Mutating a minibinder against the esterase YdiI

The target is the esterase YdiI from Coriobacteriia. Its binding site comprises the edge of a β-sheet, the helices and loop beside it, and a helix near the C-terminus that is rich in charged residues.

Target sequence: MALVDTLRITTVSVAKDRVEATMPITPDLFQPFGFLHGGATIALLETVASIGTEQSTDFDVERPFGIDVHVRHRKSGTAGLLRGVAELEREEPARSGGVKQFWRVTAFDDEGDVVSDGTIMTKIVPLARLEEKARERAASREQVL

Starting binder, 63 residues: SNDPNSPHMRYVNPEQMMRTAVEYAQKQADGLSPEETEQAAIDMAMAIYDDGVTETEAEEQQQ

Predicted starting complex, target first:
């Protein structure tokens, strides 16, 4: 079972530059003092950013990866639904080939308050480049023999 | 980062990394032993991981 299903993340809307999803705030996601674990919130925000990057990914020739998560927690979640929004802020060429995407991510509670917000960097990487690197690793092992 | 008090995580999403590694190994699997197939998956997973680390290190060095 995928983490998205375990957390009961439900997509609300999907576009190349904006993704929204919800996650129930339930006691099984609580830290010991009885409010939502920040890691669950980060999982929701990474999910919406990843879905967004997938909208620009041609899976025949490339793969999307989450690279860096920079999120702060502002409020504790205790009940209701957490609503996660990713908005594409910019794209840049990646140093090693491919495209970096910078997503502004925000989680809201049912009162409309910001629970957490930040930036998630993702990367779309050419599959051929990754395959070349994998072959180079294999070749290096054979040279040692 | 605009928030010096907020921690951040430098992380490659392991689910997509594992899927890509398994796909690569399965493409290579004709004529490979189980051990060679597993090693092909490891080679791809390491290629993905190193690509992500290189990118985050480059971002940290910018001023």
């Amino acid at each position: 079972m995928a983490l998205v299903d375990t957390l009961r993340i439900t997509t609300v809307s999907v576009a190349k530059d904006r993704v929204e999803a919800t996650m129930p705030i339930t006691p099984d996601l609580f830290q010991p003092f009885g409010f939502l674990h920040g890691g669950a919130t980060i999982a929701l925000l990474e999910t919406v950013a990843s879905i967004g990057t997938e909208q620009s990914t041609d899976f025949d020739v490339e793969r999307p990866f989450g690279i860096d998560v920079h999120v702060r927690h502002r409020k504790s979640g205790t009940a209701g639904l957490l609503r996660g929004v990713a908005e594409l802020e910019r794209e840049e060429p990646a140093r090693s080939g491919g495209v970096k995407q910078f997503w502004r991510v925000t989680a809201f509670d049912d009162e409309g308050d910001v629970v957490s917000d930040g930036t998630i960097m993702t990367k779309i990487v050419p599959l051929a480049r990754l395959e070349e690197k994998a072959r180079e690793r294999a070749a290096s092992r054979e040279q040692v023999l | 980062s605009n928030d010096p008090n907020s921690p951040h995580m430098r992380y490659v999403n392991p689910e997509q990394m594992m899927r890509t590694a398994v796909e690569y190994a399965q493409k290579q699997a004709d004529g490979l032993s189980p051990e060679e197939t597993e090693q092909a998956a490891i080679d791809m997973a390491m290629a993905i991981y190193d690509d992500g680390v290189t990118e985050t290190e480059a971002e940290e060095q910018q001023q």

All structures and effects described here come from computation, not experiment. In the starting complex, a short binder strand pairs with the target strand containing Ile67, Val69 and Val71. The binder's first helix crosses target Arg63 and Phe65. Its second helix lies along target Leu130 to Arg141 and ends in an acidic stretch near target Lys100 and Lys123.

Every mutation is in the binder. Each variant is made from, and compared with, the best design so far, called the parent sequence.

1. Pro7→Val replaces a strand residue that only grazes target Val71. As a result, predicted affinity toward the target is gained, and this variant becomes the parent sequence. Val7 rests against target Ile42 and forms a backbone hydrogen bond with target Val71, while binder Asn5 pairs with target His73. Proline lacks an amide hydrogen, so its removal probably lets the strand pairing extend.

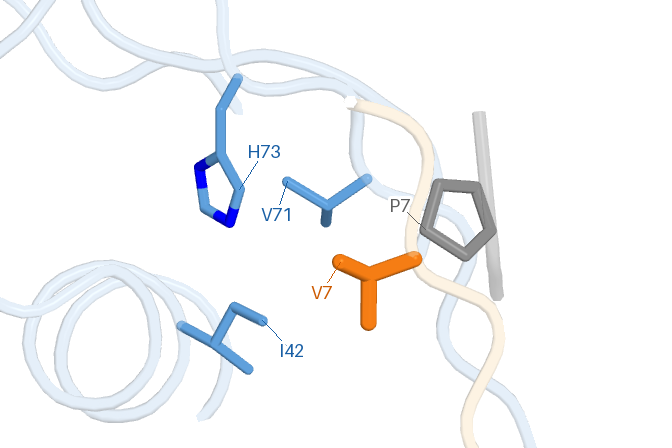
Pro7→Val with target Ile42, Val71 and His73, showing the old side chain in gray, the new one in orange and target residues in blue. Dashes in these pictures mark polar contacts in a single prediction; a bond that most other predictions lack is treated as absent in the text.

2. Met17→Leu alters a first-helix residue in marginal contact with target Phe65. With the parent sequence as reference, computed affinity is maintained, and the mutation is not kept. Leucine makes equally little contact, suggesting a peripheral position.

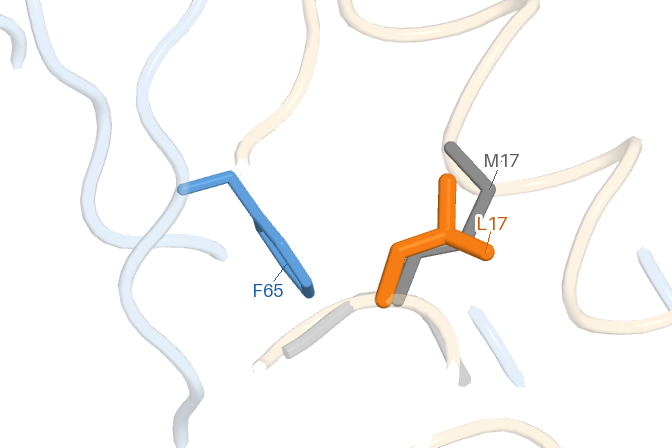
Met17→Leu beside target Phe65.

3. Thr37→Val changes a second-helix residue with no persistent target contact. The variant is predicted to bind about as tightly, so the parent sequence stands. Valine also makes no lasting contact, and exchanging a hydroxyl for a methyl here apparently matters little.

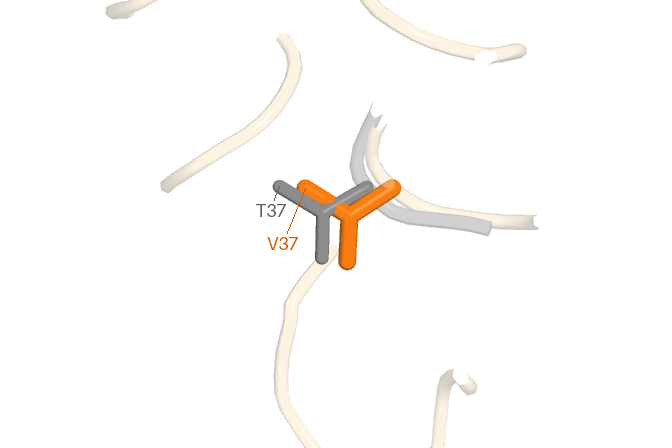
Thr37→Val, with no target residue near enough to draw.

4. The next variant is His8→Thr + Glu15→Lys + Gln16→Leu + Glu55→Asp. His8 hydrogen-bonds to target Asp68 and His70, Glu15 has no regular partner, and Gln16 lies on target Pro64 and Phe65. Glu55 contacts target Ala94 and Arg95 and forms salt bridges with target Lys100 and Lys123. As a result of these mutations, predicted affinity is lost, and they are discarded. Thr8 keeps only the His70 contact, Lys15 brushes target Ala2, and Leu16 packs as before. Asp55 retains the Lys123 bridge but loses Lys100. Its shorter reach may contribute, although the mutations cannot be judged separately.

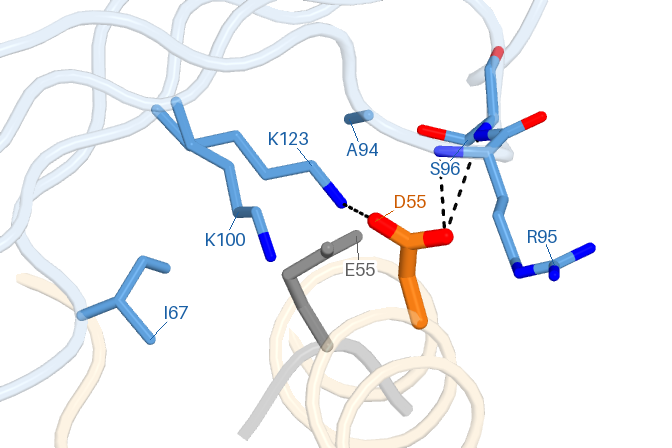
Glu55→Asp with target Ala94, Arg95, Ser96, Lys100 and Lys123.

5. Met9→Leu changes a strand residue that touches target Ile42 and pairs through its backbone with target Val69. Following the mutation, modelled affinity holds at about the level of the parent sequence, which is retained. Leu9 gives up Ile42 but preserves the backbone bond, so that side-chain contact seems dispensable.

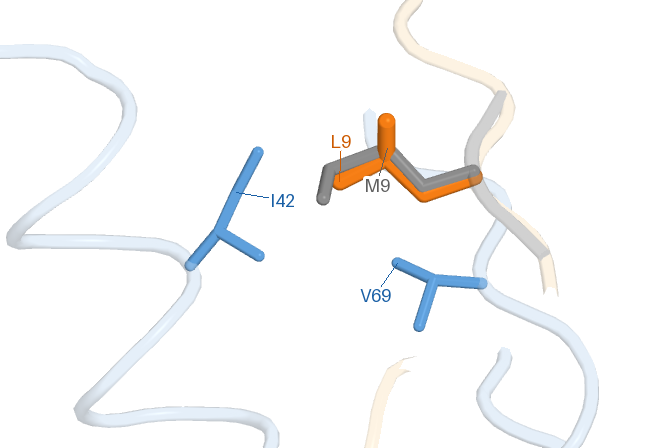
Met9→Leu with target Ile42 and Val69.

6. Ala47→Phe enlarges a second-helix residue that sits against target Lys133. The variant is predicted to bind more loosely and is dropped. Phe47 reaches target Leu130 as well as Lys133, but binder Asp43 loses target Ala134, binder Ile48 loses Leu130, and binder Asp51 loses its salt bridge to Lys133. The ring probably wedges apart two helices that alanine allows to sit close.

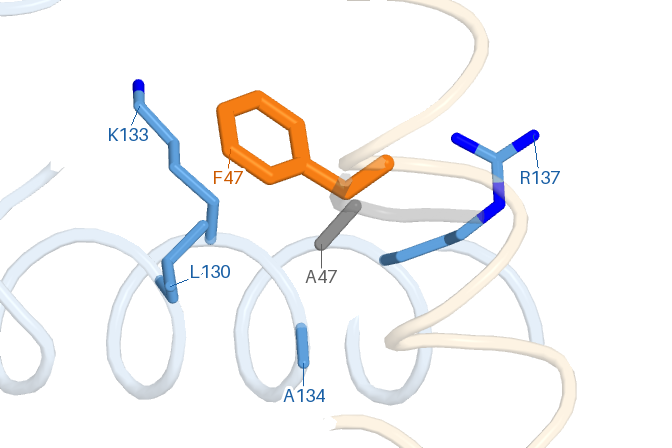
Ala47→Phe with target Leu130, Lys133, Ala134 and Arg137.

7. Met9→Val + Arg10→Lys + Asn13→His + Glu15→Arg alters the strand and the residues just after it. Met9 contacts target Ile42 and Val69, Arg10 skims target Ile67 and Asp68, Asn13 hydrogen-bonds to target Glu46 and Ser50, and Glu15 has no regular partner. Computed affinity is lost as a result, and the parent sequence stays. Arg15 gains a salt bridge with target Glu54 and Lys10 remains marginal, while Val9 loses Ile42 and His13 loses Ser50. Binder Val12 and Thr20 also shed contacts. These scattered losses may outweigh the new bridge, but no single cause is isolated.

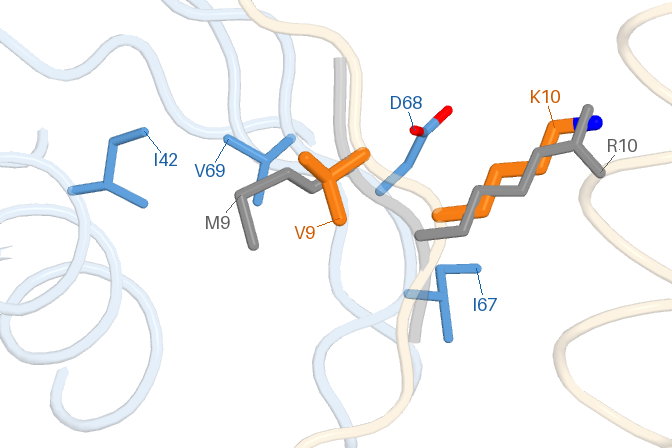
Met9→Val and Arg10→Lys with target Ile42, Ile67, Asp68 and Val69.

8. In Met17→Leu + Thr37→Val + Glu38→Arg + Asp51→Val, the first three original residues have little or no target contact. Asp51 hydrogen-bonds to target Ser96 and forms salt bridges with target Lys123 and Lys133. Relative to the parent sequence, predicted affinity increases greatly, and all four mutations are carried forward. Val51 nestles among target Val125, Leu130 and Lys133, and its backbone hydrogen-bonds to Lys123. It is the likeliest contributor, since the mutations at 17 and 37 are neutral alone and Arg38 has no lasting contact, but it is never tested singly. A nonpolar side chain can cover this patch without the cost of stripping water from a carboxylate. In the new parent sequence, binder Glu59 pairs with target Lys100 and Lys123, and binder Glu55 with target Arg129.

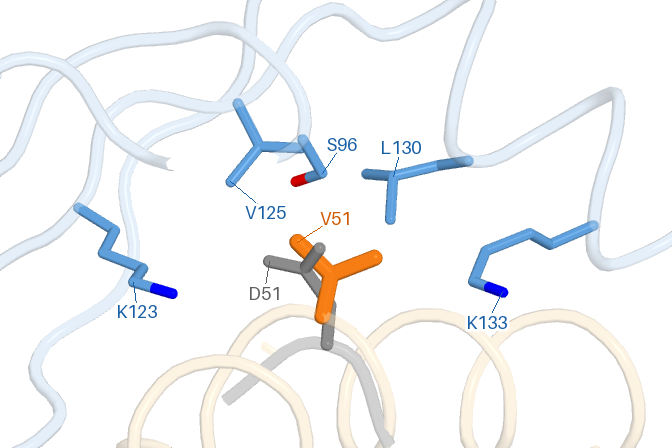
Asp51→Val with target Ser96, Lys123, Val125, Leu130 and Lys133.

9. Gln28→Asp places a charge at a first-helix position with no stable target contact. Predicted affinity is neither gained nor lost, and the mutation is set aside. Asp28 finds no partner either, which probably explains the lack of effect.

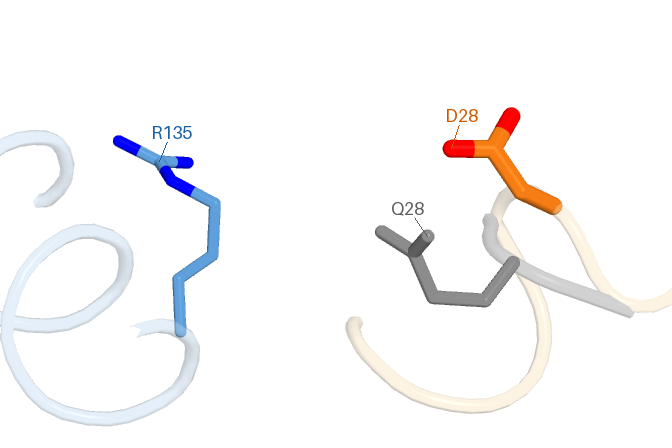
Gln28→Asp with target Arg135.

10. Val7→Tyr + Met9→Glu + Ala25→Gly + Ala40→Pro changes two strand residues that touch target Ile42 and two alanines outside the interface. The variant is expected to bind with essentially unchanged tightness and is not adopted. Tyr7 contacts target Ile42 and Val69, Glu9 loses its side-chain packing, and both keep their backbone bonds, which may be what counts. Glycine and proline generally destabilize helices, so this outcome should not be read as evidence that they are harmless to folding.

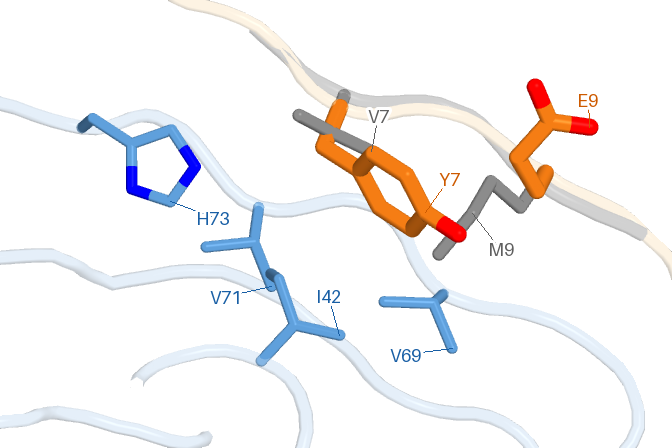
Val7→Tyr and Met9→Glu with target Ile42, Val69, Val71 and His73.

11. Tyr11→Trp + Glu55→Lys + Ala58→Val + Glu59→Leu alters the strand and the acidic stretch. Tyr11 hydrogen-bonds to target Glu46 and pairs with target Ile67, Glu55 bridges to target Arg129, and Ala58 grazes target Arg95. Glu59 engages target Arg95, Lys100 and Lys123. Following these mutations, computed affinity decreases sharply, and the parent sequence is kept. Trp11 stays paired and trades its side-chain hydrogen bond for packing. Val58 and Leu59 make no lasting contact, and Lys55 sits near the like-charged Lys100. Lost charge complementarity is a plausible cause, though this variant alone cannot establish it.

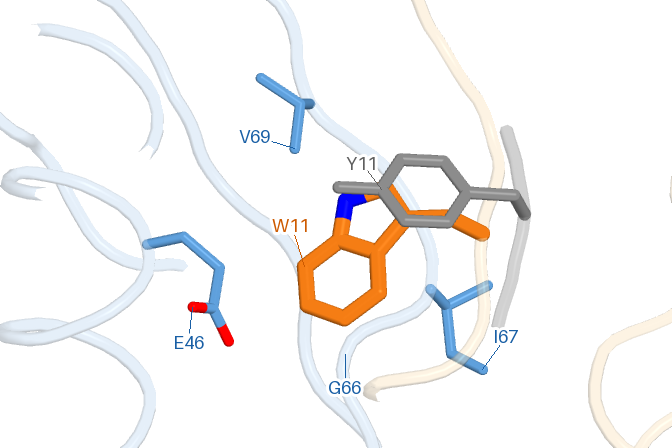
Tyr11→Trp with target Glu46, Gly66, Ile67 and Val69.

12. Val7→Ala trims the residue that touches target Ile42 and pairs with target Val71. The variant is predicted to bind about as tightly as the parent sequence, and valine stays. Ala7 loses Ile42 but keeps the backbone bond. This supports the inference that replacing Pro7 helps mainly through the backbone.

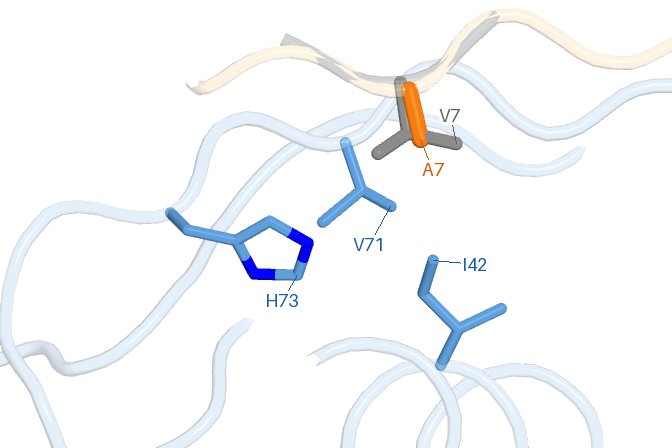
Val7→Ala with target Ile42, Val71 and His73.

13. Glu59→Met replaces the carboxylate that bridges target Lys100 and Lys123 and hydrogen-bonds to the backbone of target Arg95. As a result, much predicted affinity is lost, and the variant is rejected. Met59 still lies against Arg95 but makes none of those polar interactions. Because methionine is similar in length and nothing else is mutated, the charged group appears to be what this site needs.

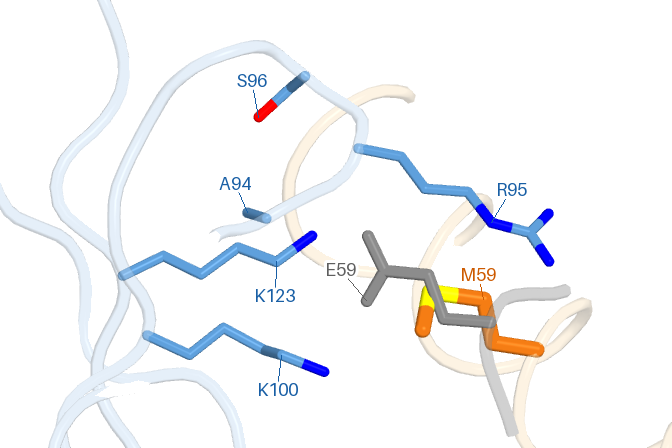
Glu59→Met with target Ala94, Arg95, Ser96, Lys100 and Lys123.

14. The next variant is His8→Arg + Val51→Leu + Glu55→Leu + Glu59→Ala. His8 hydrogen-bonds to target His70, Val51 covers the patch around target Val125, and the glutamates pair with target Arg129, Lys100 and Lys123. Against the parent sequence, modelled affinity decreases greatly, and nothing is carried forward. The binder adopts a different pose in which none of the new residues holds a target contact. Removing Glu59 may be enough to explain the drop, so little can be concluded about leucine at 51.

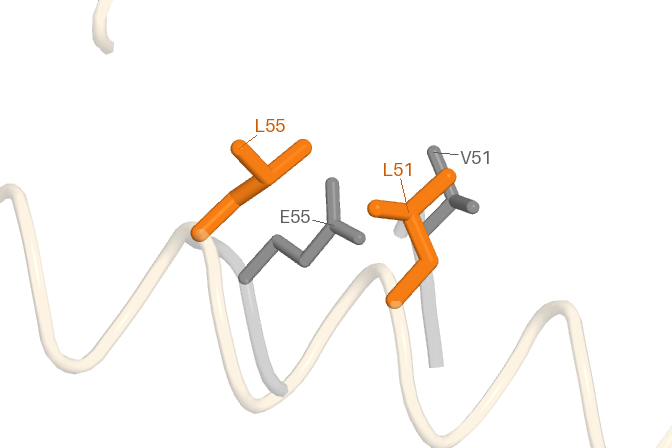
Val51→Leu and Glu55→Leu, with the old binder superimposed on the new pose and no target residue near enough to draw.

15. Ser6→Ala + Glu15→Thr + Ile48→Met + Glu55→Gln spans the interface. Ser6 skims target Val71 and Arg72, and Glu15 now hydrogen-bonds to the backbone of target Leu3. Ile48 lies on target Phe65 and Leu130, and Glu55 pairs with target Arg129. The variant is predicted to bind more loosely and is discarded. Ala6 and Met48 keep the same neighbors, but Thr15 loses its bond, and Gln55 touches target Ser96 in place of the salt bridge. Either polar loss could contribute, as could the packing lost by binder Met9 and Thr20.

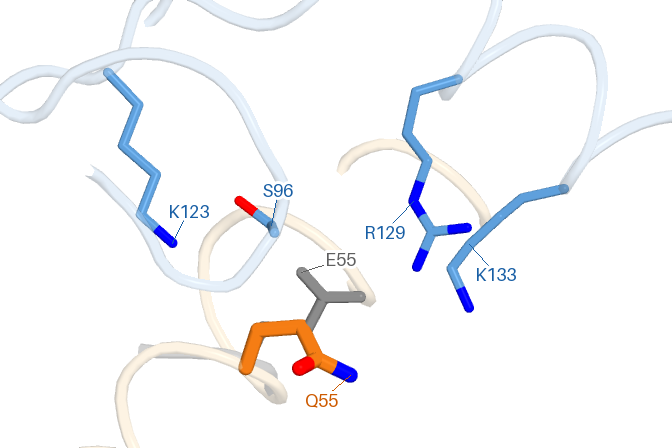
Glu55→Gln with target Ser96, Lys123, Arg129 and Lys133.

16. Ala47→Ser adds a hydroxyl to a residue lying against target Lys133 and Ala134. Computed affinity is neither gained nor lost, so alanine remains. Ser47 preserves both contacts and hydrogen-bonds to the backbone of target Leu130, a bond that may only repay the cost of burying the hydroxyl. Together with the phenylalanine variant, this suggests that small size matters more here than polarity.

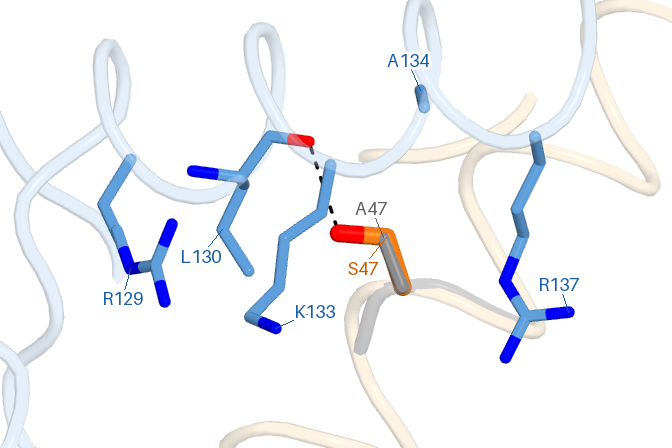
Ala47→Ser with target Leu130, Lys133 and Ala134.

17. In Met9→Ile + Tyr11→Met + Leu17→Ser + Gly52→Val, the side chain of Met9 touches target Ile42 and Val69, and that of Tyr11 bonds to target Glu46. Leu17 grazes target Phe65, and Gly52 target Ile67 and Lys123. Predicted affinity is maintained following these mutations, and the parent sequence stands. Ile9 and Met11 keep only their backbone pairing, while Val52 settles against Phe65 and Ile67. Binder Glu59 loses its bridge to Lys123 but retains target Lys100. Gains and losses may cancel, or each may be small.

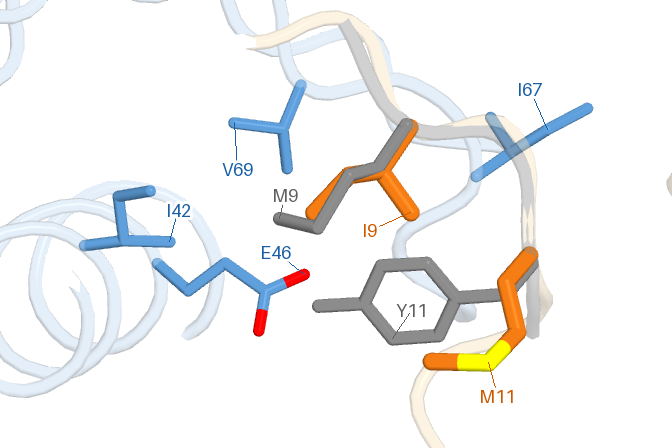
Met9→Ile and Tyr11→Met with target Ile42, Glu46, Ile67 and Val69.

18. Asn5→Trp + Met9→Tyr + Met46→Tyr + Ala58→Phe introduces aromatic rings. Asn5 pairs with target His73, Met9 contacts target Ile42 and Val69, Met46 lies on target Arg137, and Ala58 brushes target Arg95. The variant is modelled to bind with similar tightness and is not kept. Trp5 adds packing against His73, and Tyr9 exchanges Ile42 for a hydrogen bond to target Glu46. Tyr46 and Phe58 gain no partners. Extra bulk seems to be accommodated at these positions without net benefit.

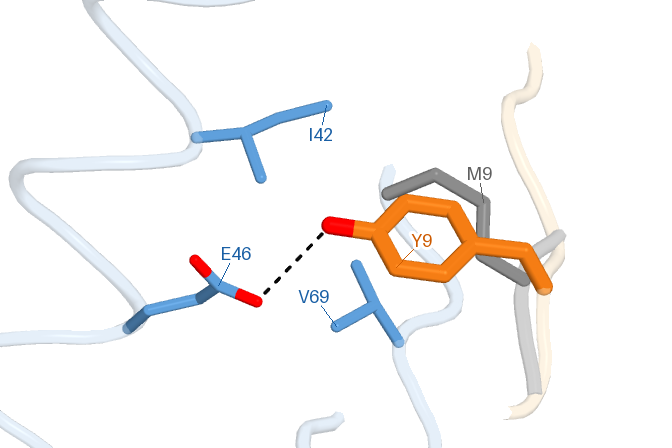
Met9→Tyr with target Ile42, Glu46 and Val69.

19. Tyr24→Arg + Lys27→Arg + Met44→Val + Gln62→Glu involves both helices. Tyr24 and Met44 rest on target Glu131 and Ala134, with Met44 also reaching target Leu130. Lys27 forms a salt bridge with Glu131, and Gln62 grazes target Arg95. As a result of the mutations, predicted affinity is lost, and the parent sequence is retained. Arg24 takes over the Glu131 bridge and touches target Leu127, but approaches the positive target Arg63. Arg27 loses contact, Val44 scarcely reaches Ala134, and Glu62 pairs with Arg95. Reduced packing and charge repulsion probably outweigh the new bridges, although their shares are unknown.

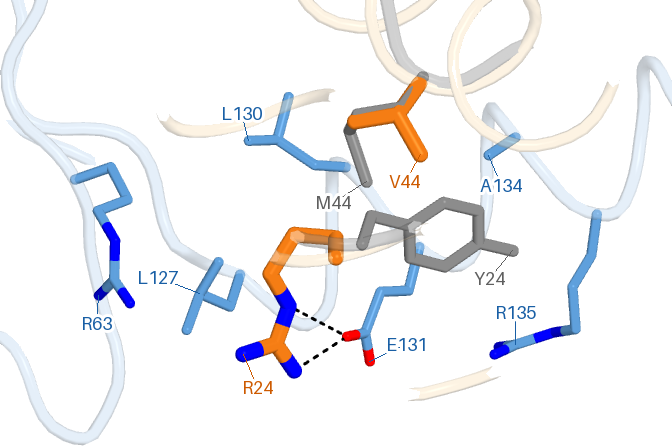
Tyr24→Arg and Met44→Val with target Arg63, Leu127, Leu130, Glu131 and Ala134.

The best design overall is variant 8, which carries Pro7→Val + Met17→Leu + Thr37→Val + Glu38→Arg + Asp51→Val. Its interface is modelled with confidence, and it is predicted to bind far more tightly than the starting binder.

Final sequence: SNDPNSVHMRYVNPEQLMRTAVEYAQKQADGLSPEEVRQAAIDMAMAIYDVGVTETEAEEQQQ

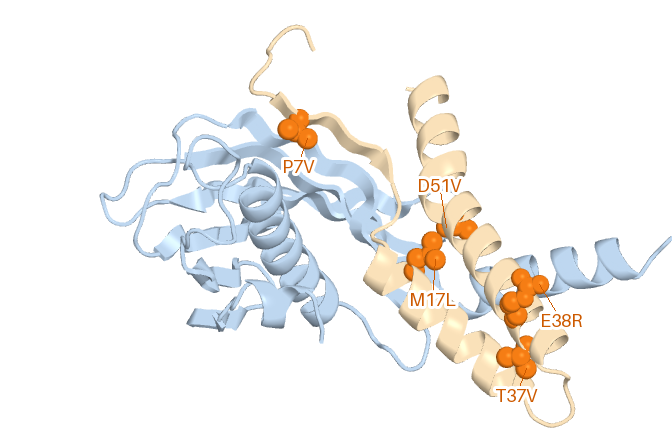
The final complex, with the target in pale blue, the binder in pale orange and side chains that differ from the start as orange spheres.

Against this target, the predictions favor a binder strand whose backbone at positions 5, 7, 9 and 11 pairs with target His73, Val71, Val69 and Ile67. Side-chain identity appears secondary here: position 7 accepts valine, alanine or tyrosine in preference to proline, and position 9 tolerates varied replacements.

Along the target's C-terminal helix, they favor a small residue, alanine or serine, at binder position 47, flanked by nonpolar Met44 and Ile48, with Tyr24 alongside. At binder position 51, valine against target Val125 and Leu130 appears preferable to aspartate. Apart from position 47, these preferences rest on combined mutations.

At the target's basic patch, they favor acidic side chains, most clearly binder Glu59 facing target Lys100 and Lys123, and probably binder Glu55 facing target Arg129. The choices to avoid in the binder are proline at 7, a bulky ring at 47 and loss of the carboxylate at 59, and, less certainly, a shortened side chain at 44 or a positive charge at 24 or 55.